# Fitting an antibody to the helices of an HDOD domain-containing protein

How does an antibody grip a surface that is both oily and polar? On this HDOD domain-containing protein, helices present isoleucines and tyrosines among amides and charged groups. A binder has to cover the hydrocarbon without stranding polar atoms that would otherwise bond to water.

Target sequence: MSERQETALSLDNEIFIQCANYIEKILFQYQTIIGADYQGYLNHCKRVAVCCLILAQDDCQQTCDKIAIAAAFHDIGIWTAKTIDYIQPSVQQMRQYLEINQLSDWQNELTLMITEHHKLTATECDEYPLVEHFRKADYADFSLGLLRSNIPFQTFKYLMQQYPNCGFHKSLIFLGFKRFLHKPWSPLPMFKW

Starting antibody, heavy and light variable domains: VH: QVQLVQSGAEVKKPGASVKLSCKASGYDFTFYWTNWVRQAPGQGLEWIGRINIRFNRISYAQKFQGRATLTADESTSTAYMELSSLRSEDTAVYFCARQQFDPFGFGLDYWGQGTLVTVSS VL: DIQMTQSPSSLSASVGDRVTITCRASQSDDDRLNWYQQKPGKAPKLLIYAADKLESGVPSRFSGSGSGTDFTLTISSLQPEDFATYYCQQGNSVRPTFGQGTKVEIK

Predicted complex (target, then binder):
């Protein structure tokens, strides 16, 4: 039987709520830039962050903050740079946030969390375990729970109830289709091996 | 409603220390930097330092390094500034201020009412 | 630390006048310059951040411009409530510093 009891009961856990709330505080400042996609992206980030905390098995505040920051910024370049080539613009926004908060010592780890989150194969970064946890969490949400690694199905179902999709995956499909019409040789530039 | 309420006026002798408080309400205290700025009578604004409790980060103006100590209490949403080895030129109004977060900038968007510290023998 | 020099240190103007205050930084800092208004006995109030961005609730007669080391605050048509002291601030991520202030007085 999956660990849905542990994760379902722990979804009321204060650290998950704190992480989700912190993401919301960061993204509220970007609400106008993100526009109609705001609620869908916010909920996506919350689901990814909670999944990442579950995979990390670590409830320390610093891990929560790293995950929250990485989650909030990981796709932000879609709207700040208006492109589906958004990974580097997203890294730029995240690095600015770290600089403002005097968190330069987190820059390497969070940069890798963002640059590697769409990698189709496992990352081998023993120095920063959150990089692989974040990648797995993101593709669990991107796949709508089909590729959820060690995340229990009931936990993912609960996350979708608490943080609904709000059209986020439809927006991604539309962007991919739009890119295909203009650059059929590079339809999904955000993914890499 | 965002509000910063500071402690009352202080009268101190040279060589003493003072510890001022700044209670925040209406926002998440840990999300924002709290800055301290002073203004001597008839003079301009002078930045002292700032603290972010979430990340345990503090910075000081070079002039105040070693004399000023910034602390904060998350449970009461209160920032503190202690200034030691007081001199008559430390007579000033001391302000606390919240640093905004905005994609483009981080000005001081909300200020406390100020606390007068008078240093005289 | 970046030194901020405002010019003029004081000026006299009439209601309706266009007022221009300049601020010069000793070195360039990513145009993170802020402008504040302060009335006697009150805390400062943020007017402009990031050199040219108007803070919420600030009248449109205020504008900021400039880049690099030279920045300008402009009041297009001075109002009675605009008689105050104005400060620039370099919003350096480590040690922000203030200009010495510009007092705008009634003529």
């Amino acid at each position: 039987m999956s660990e849905r009891q542990e994760t379902a009961l722990s979804l009321d856990n204060e650290i998950f709520i704190q992480c989700a709330n912190y993401i919301e505080k960061i993204l509220f400042q970007y609400q106008t830039i993100i526009g109609a996609d705001y609620q869908g992206y916010l909920n996506h980030c919350k689901r990814v962050a909670v999944c990442c905390l579950i995979l990390a098995q670590d409830d320390c505040q610093q891990t929560c903050d790293k995950i929250a920051i990485a989650a909030a910024f990981h796709d932000i370049g879609i709207w700040t740079a208006k492109t589906i080539d958004y990974i580097q613009p997203s890294v730029q926004q995240m690095r600015q946030y770290l600089e403002i908060n005097q968190l330069s010592d987190w820059q390497n780890e969070l940069t890798l969390m963002i640059t590697e989150h769409h990698k189709l194969t496992a990352t081998e970064c023993d120095e920063y375990p959150l990089v692989e946890h974040f990648r797995k969490a993101d593709y669990a949400d991107f796949s709508l729970g089909l590729l959820r690694s060690n995340i229990p199905f009931q936990t993912f179902k609960y996350l979708m109830q608490q943080y609904p999709n709000c059209g986020f995956h439809k927006s991604l499909i539309f962007l991919g289709f739009k890119r295909f019409l203009h650059k059929p040789w590079s339809p999904l530039p955000m993914f890499k091996w | 409603q965002v509000q910063l309420v500071q402690s009352g006026a202080e009268v101190k002798k040279p060589g003493a220390s003072v510890k001022l408080s700044c209670k925040a309400s209406g926002y998440d205290f840990t999300f924002y930097w709290t800055n301290w700025v002073r203004q001597a009578p008839g003079q301009g604004l002078e930045w002292i330092g700032r603290i972010n409790i979430r990340f345990n980060r503090i910075s000081y103006a070079q002039k105040f390094q070693g004399r000023a100590t910034l602390t904060a209490d998350e449970s009461t949403s209160t920032a503190y500034m202690e200034l030691s080895s007081l001199r008559s030129e430390d007579t000033a109004v001391y302000f606390c201020a919240r640093q905004q977060f905005d994609p483009f900038g981080f000005g001081l968007d909300y200020w406390g009412q100020g606390t007068l510290v008078t240093v005289s023998s | 630390d970046i030194q901020m020099t405002q010019s003029p240190s004081s000026l006299s103007a009439s209601v309706g006048d266009r007022v221009t205050i300049t601020c010069r930084a000793s070195q360039s800092d990513d145009d993170r310059l802020n402008w504040y208004q302060q009335k006697p006995g009150k805390a400062p109030k943020l007017l402009i951040y990031a050199a040219d961005k108007l803070e919420s609730g600030v009248p449109s007669r205020f504008s900021g411009s400039g880049s690099g080391t030279d920045f300008t605050l402009t009041i297009s048509s001075l109002q009675p409530e605009d008689f105050a002291t104005y400060y620039c601030q370099q919003g350096n991520s480590v040690r922000p510093t203030f200009g010495q202030g510009t007092k705008v007085e009634i003529k």

Numbering runs sequentially along each chain, not by an antibody convention. All structures and outcomes here are model predictions, untested by experiment. Each step is made on, and compared with, the best design so far, called the reference.

## 1. Heavy position 59

Is heavy serine 59 to threonine likely to harm binding? No, it is predicted to be neutral, and the reference stands. In CDR-H2, Ser59 only grazes target Gln102, while threonine hydrogen-bonds to it. The bond may simply replace one with water.

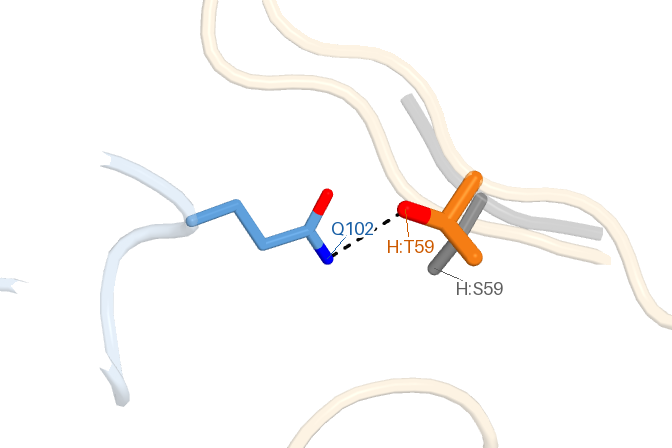
Heavy serine 59 to threonine beside target Gln102, with the old side chain gray, the new one orange and the target blue. These views use one predicted model apiece and draw its polar contacts as dashes; the discussion ignores those that don't recur across predictions.

## 2. Heavy 57 and light 93

How do heavy arginine 57 to lysine and light serine 93 to alanine alter recognition of the target? Predicted recognition improves, making this the reference. Lysine keeps arginine's packing and backbone hydrogen bond with target Gln102 but loses the salt bridge to Asp105. In CDR-L3, alanine rests against target Glu99, which serine only brushed. That closer fit may help, though neither mutation is tested alone.

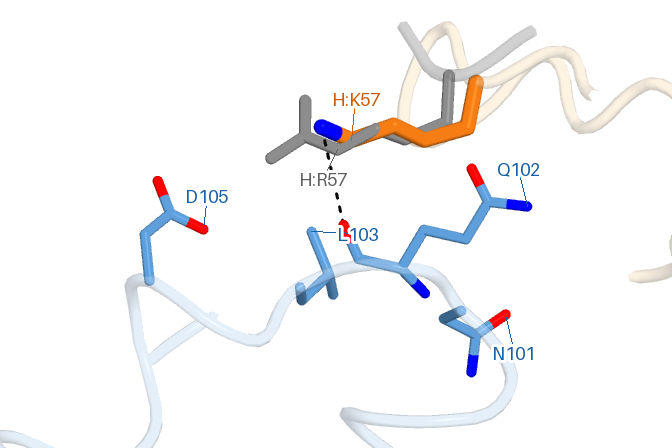
Heavy arginine 57 to lysine, with target Asn101, Gln102, Leu103 and Asp105.

## 3. Light position 92

After light asparagine 92 to serine, does the binder attach better? No, it is expected to attach about as before, so the reference stays. Neither residue at this CDR-L3 position makes lasting contact with the target.

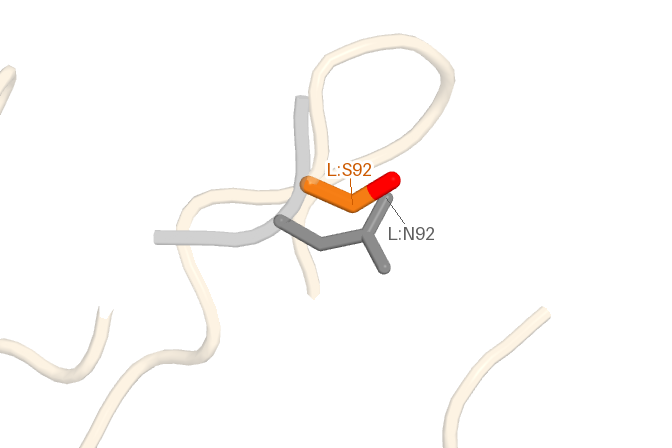
Light asparagine 92 to serine, with no target residue near enough to draw.

## 4. Heavy 31 and 104

Do heavy phenylalanine 31 to threonine and phenylalanine 104 to isoleucine strengthen or weaken the complex? They are predicted to weaken it greatly and are discarded. Phe31 in CDR-H1 lies against target Tyr22, Lys25 and Ile26, and Phe104 in CDR-H3 against Ile33. The variant cannot be placed reliably on the target. Smaller, branched side chains probably cover less than the rings, but either change could be responsible.

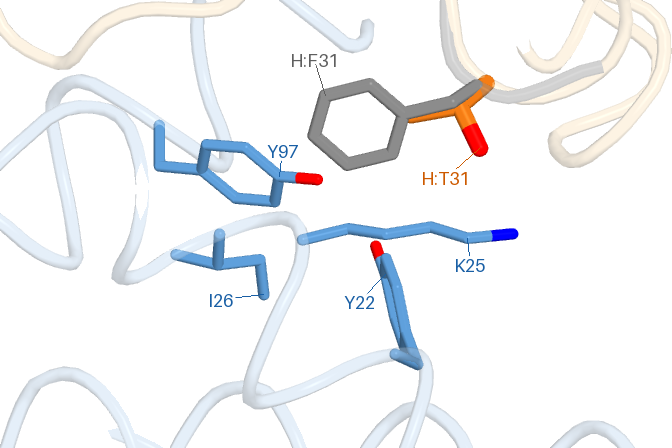
Heavy phenylalanine 31 to threonine, laid onto the earlier pose, with target Tyr22, Lys25, Ile26 and Tyr97.

## 5. Heavy 28 and 50

Are heavy aspartate 28 to proline and arginine 50 to tyrosine likely to harm binding? Yes, the predicted harm is large, and the reference holds. Asp28 in CDR-H1 forms a salt bridge with target Lys25, while Arg50 in CDR-H2 just reaches Ile100 and Gln102. The variant finds no dependable binding position. Both charges vanish and proline restricts the backbone, so the cause is unclear.

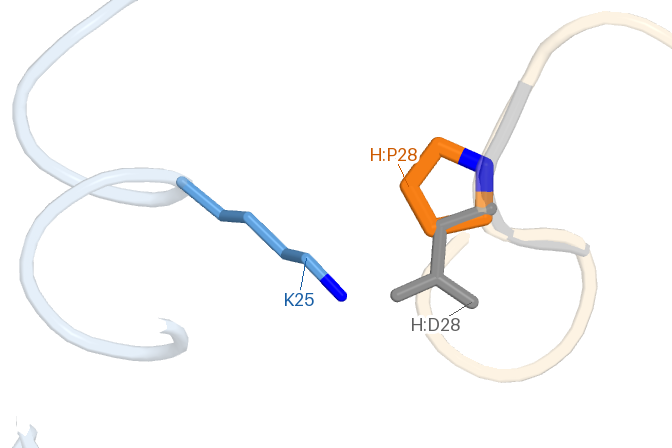
Heavy aspartate 28 to proline, laid onto the earlier pose, with target Lys25.

## 6. Heavy position 99

How does heavy glutamine 99 to leucine alter recognition? It improves in the model, and the mutation joins the reference. In CDR-H3, glutamine hardly meets target Ile100, whereas leucine packs against it. Hydrocarbon probably suits this isoleucine better than an amide does. Elsewhere, heavy Arg50 gains a hydrogen bond to the Ile100 backbone, and target Gln96 gains packing from heavy Phe106 and a bond from the heavy Pro103 backbone.

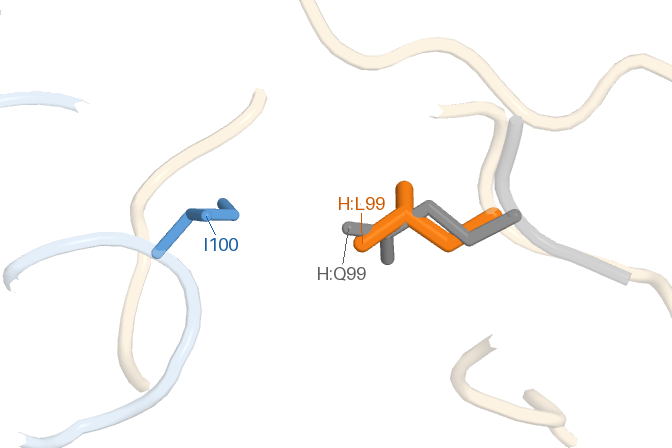
Heavy glutamine 99 to leucine beside target Ile100.

## 7. Heavy position 55

Does the binder attach better after heavy phenylalanine 55 to asparagine? No, it is predicted to attach far less well, and phenylalanine stays. This CDR-H2 ring sits against target Asp65, Asn101 and Leu103. With asparagine, the antibody adopts a different pose, in which the new residue hydrogen-bonds to the backbone of target Gln57. The ring's broad nonpolar face seems to help anchor the original arrangement.

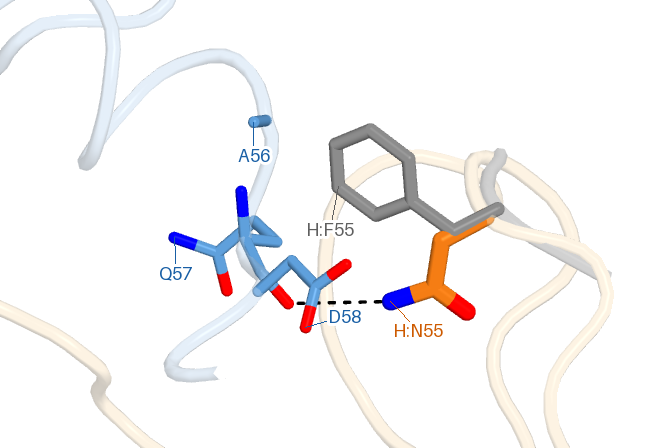
Heavy phenylalanine 55 to asparagine, with the old binder laid onto the new pose near target Ala56, Gln57 and Asp58.

## 8. Heavy 28 and 101

Do heavy aspartate 28 to tryptophan and phenylalanine 101 to tyrosine strengthen or weaken the complex? They are computed to strengthen it, and both enter the reference. Tryptophan gives up the salt bridge but packs against target Lys25 and Phe28. In CDR-H3, tyrosine keeps target Gln29 and Tyr97, trades Ile26 and Tyr30 for Ile100 and Asn101, and hydrogen-bonds to Asn101. Heavy Pro103 loses its bond to target Gln96. Wider aromatic coverage, the new hydroxyl or both could explain the gain.

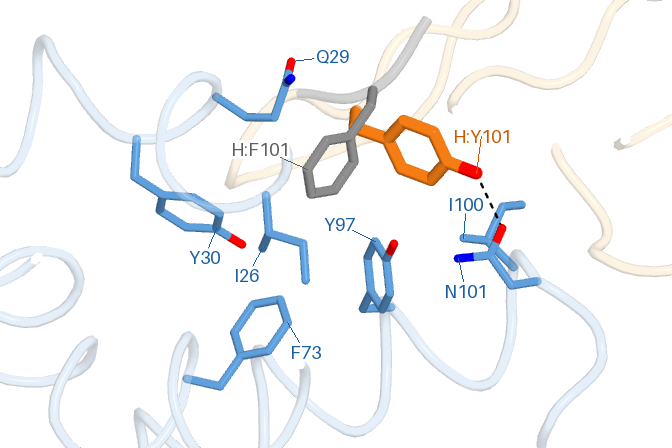
Heavy phenylalanine 101 to tyrosine amid target Ile26, Gln29, Tyr30, Tyr97, Ile100 and Asn101.

## 9. Heavy 101 and 104

Are heavy tyrosine 101 to phenylalanine and phenylalanine 104 to glycine likely to harm binding? Yes, harm is predicted, so neither is kept. Without its hydroxyl, ring 101 returns to target Ile26 and Tyr30, leaving Ile100 and Asn101. Glycine abandons target Ile33 and only skims Gln96, and the heavy Pro103 backbone loses a bond to target Gln93. Lost packing and lost hydrogen bonds may both matter.

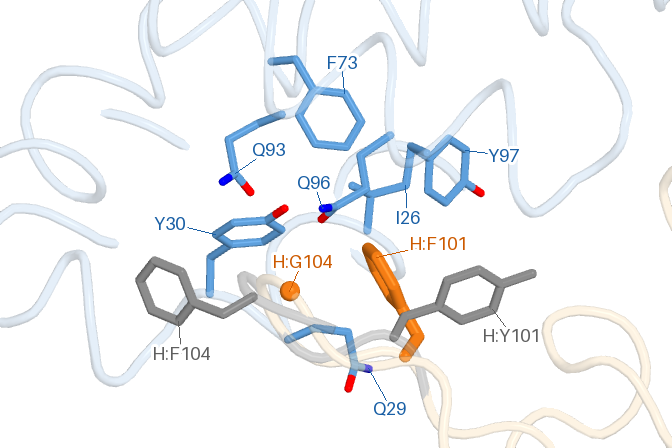
Heavy tyrosine 101 to phenylalanine and phenylalanine 104 to glycine, with target Ile26, Gln29, Tyr30, Gln93, Gln96 and Tyr97.

## 10. Heavy 50 and 103

How do heavy arginine 50 to serine and proline 103 to arginine alter recognition? Predicted recognition worsens sharply, leaving the reference unchanged. Arg50 bonds to the target's Ile100 backbone, while Pro103 nestles against Gln29, Tyr30 and Ile33 and bonds to Gln93 through its backbone. No trustworthy pose emerges for the variant. Serine may be too short, or arginine too bulky and charged for proline's niche.

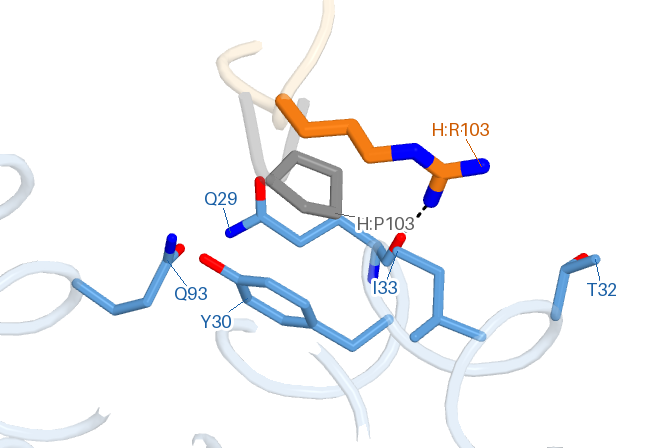
Heavy proline 103 to arginine near target Gln29, Tyr30, Ile33 and Gln93.

## 11. Heavy 31 and 32

After heavy phenylalanine 31 to asparagine and tyrosine 32 to tryptophan, does the binder attach better? No, modelled attachment is far poorer, and both are dropped. Phe31 spans target Tyr22, Lys25, Ile26 and Gln29, but asparagine merely brushes the first two. Tryptophan loses Tyr32's hydrogen bond to target Gln29 and finds no stable contact. Heavy Trp33 gains packing on target Ile100, apparently too little to compensate.

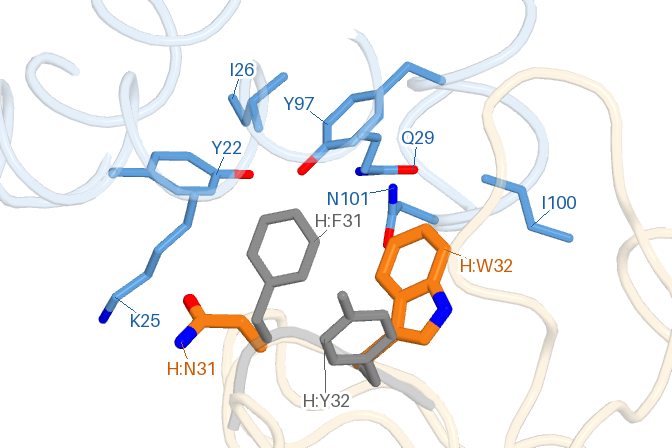
Heavy phenylalanine 31 to asparagine and tyrosine 32 to tryptophan, with target Tyr22, Lys25, Ile26 and Gln29.

## 12. Heavy position 106

Does heavy phenylalanine 106 to tyrosine strengthen or weaken the complex? Neither, by prediction, so the reference remains. Both CDR-H3 rings lie against target Ile100. Tyrosine exchanges packing on target Gln96 for a hydrogen bond to its backbone, seemingly an even trade.

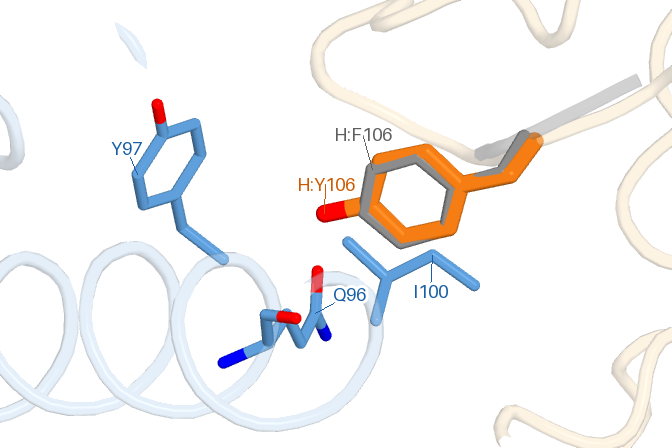
Heavy phenylalanine 106 to tyrosine, with target Gln96, Tyr97 and Ile100.

## 13. Heavy 103 and light 91

Are heavy proline 103 to glycine and light glycine 91 to isoleucine likely to harm binding? Yes, they are predicted to hurt and are set aside. Glycine keeps the backbone bond to target Gln93 but loses proline's packing, and may loosen the loop. In CDR-L3, isoleucine loses even Gly91's faint touch on target Ile100. Heavy Tyr101 gives up packing on target Gln29 and Ile100 and bonds to Gln93 instead of Asn101, while heavy Gln100 bonds to target Gln29. Either mutation could drive this rearrangement.

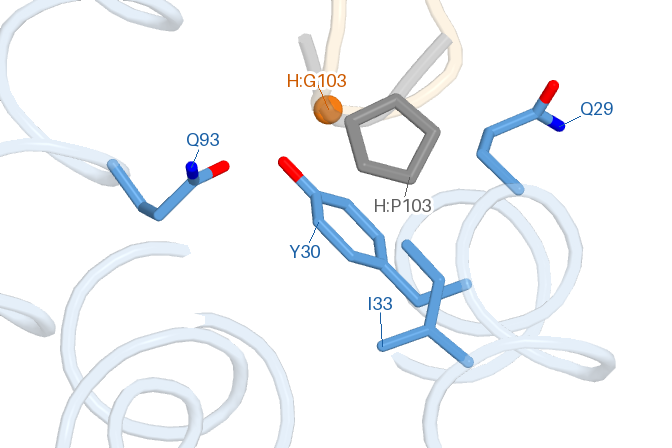
Heavy proline 103 to glycine beside target Gln29, Tyr30, Ile33 and Gln93.

## 14. Heavy 32 and 101

How do heavy tyrosine 32 to leucine and tyrosine 101 to phenylalanine alter recognition? Computed recognition becomes much worse, and both tyrosines stay. Leucine loses contact with target Gln29, while phenylalanine leaves Ile100 and Asn101 for Tyr30. Heavy Arg54 no longer sits near the like-charged target Lys25, but both tyrosines' hydrogen bonds to target amides are gone, which probably matters more.

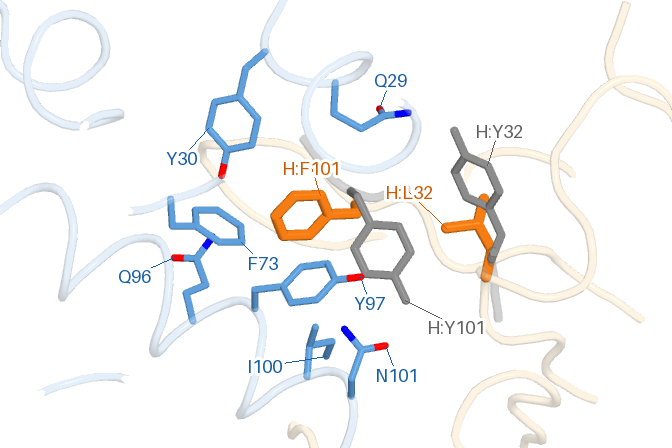
Heavy tyrosine 32 to leucine and tyrosine 101 to phenylalanine, with target Gln29, Tyr30, Tyr97, Ile100 and Asn101.

## 15. Heavy position 50

Does the binder attach better after heavy arginine 50 to glutamate? No, it is expected to attach much less well, and arginine stays. Glutamate bonds to target Gln102 instead of the Ile100 backbone. Heavy Tyr101 loses packing on target Asn101, and heavy Arg54 again parts from target Lys25. Together with the tyrosine and serine variants, this suggests a preference for a long, positive side chain, suited to backbone oxygen near a helix end.

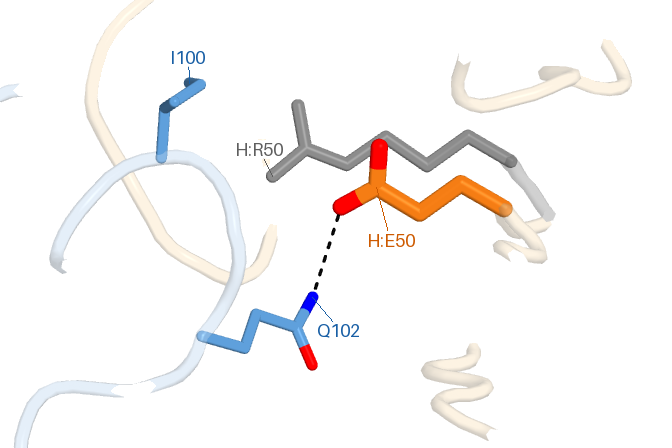
Heavy arginine 50 to glutamate beside target Ile100 and Gln102.

## 16. Light 93 and 94

Do light alanine 93 to threonine and valine 94 to alanine strengthen or weaken the complex? They are predicted to do neither, and the reference is retained. Ala93 touches target Glu99 and Ile100 and bonds to Gln102 through its backbone, while Val94 grazes Gln102. Neither replacement holds a contact, and light Arg32 loses its salt bridge to target Glu99. The contacts do not explain why this costs so little.

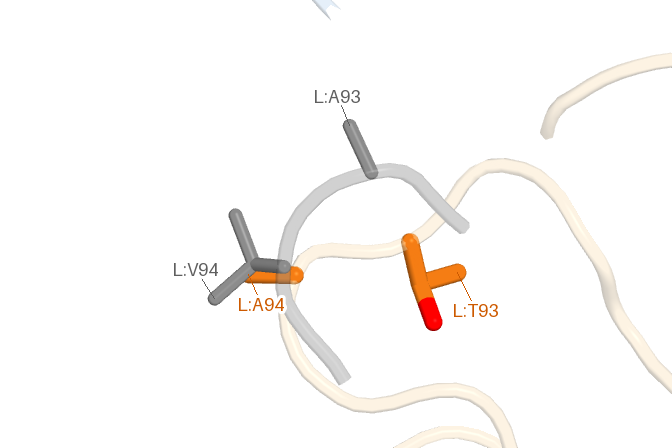
Light alanine 93 to threonine and valine 94 to alanine, with the old binder laid onto the new pose and no target residue near enough to draw.

## What does this target want from a binder?

The best design comes from step 8 and carries heavy Trp28, Lys57, Leu99 and Tyr101 with light Ala93. Its interface is modelled with confidence, and its predicted binding is far better than the starting antibody's.

Final sequences: VH: QVQLVQSGAEVKKPGASVKLSCKASGYWFTFYWTNWVRQAPGQGLEWIGRINIRFNKISYAQKFQGRATLTADESTSTAYMELSSLRSEDTAVYFCARLQYDPFGFGLDYWGQGTLVTVSS VL: DIQMTQSPSSLSASVGDRVTITCRASQSDDDRLNWYQQKPGKAPKLLIYAADKLESGVPSRFSGSGSGTDFTLTISSLQPEDFATYYCQQGNAVRPTFGQGTKVEIK

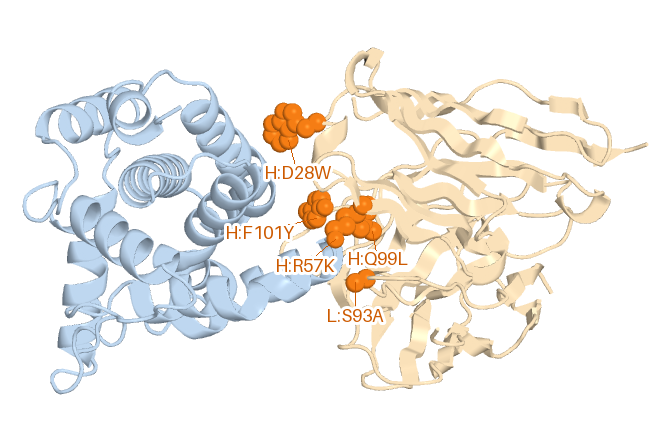
The final complex, with the target pale blue, the binder pale orange and side chains that differ from the start as orange spheres.

The predictions favor an interface carried by the heavy chain. Single mutations give the clearest support: hydrophobic Leu99 against target Ile100, aromatic Phe55 against target Asn101 and Leu103, and positive Arg50 at the target's Ile100 backbone. Heavy 106 accepts either phenylalanine or tyrosine.

Paired mutations suggest keeping heavy Trp28, Phe31, Pro103 and Phe104 along the target helix from Tyr22 to Ile33, with heavy Tyr32 and Tyr101 bonding to target Gln29 and Asn101. Heavy 59 and light 92 to 94 tolerate the modest changes tried.

The predictions argue against shrinking the packing rings, removing those tyrosines' hydroxyls or making heavy 50 acidic. They also show that a new hydrogen bond does not by itself make a better design.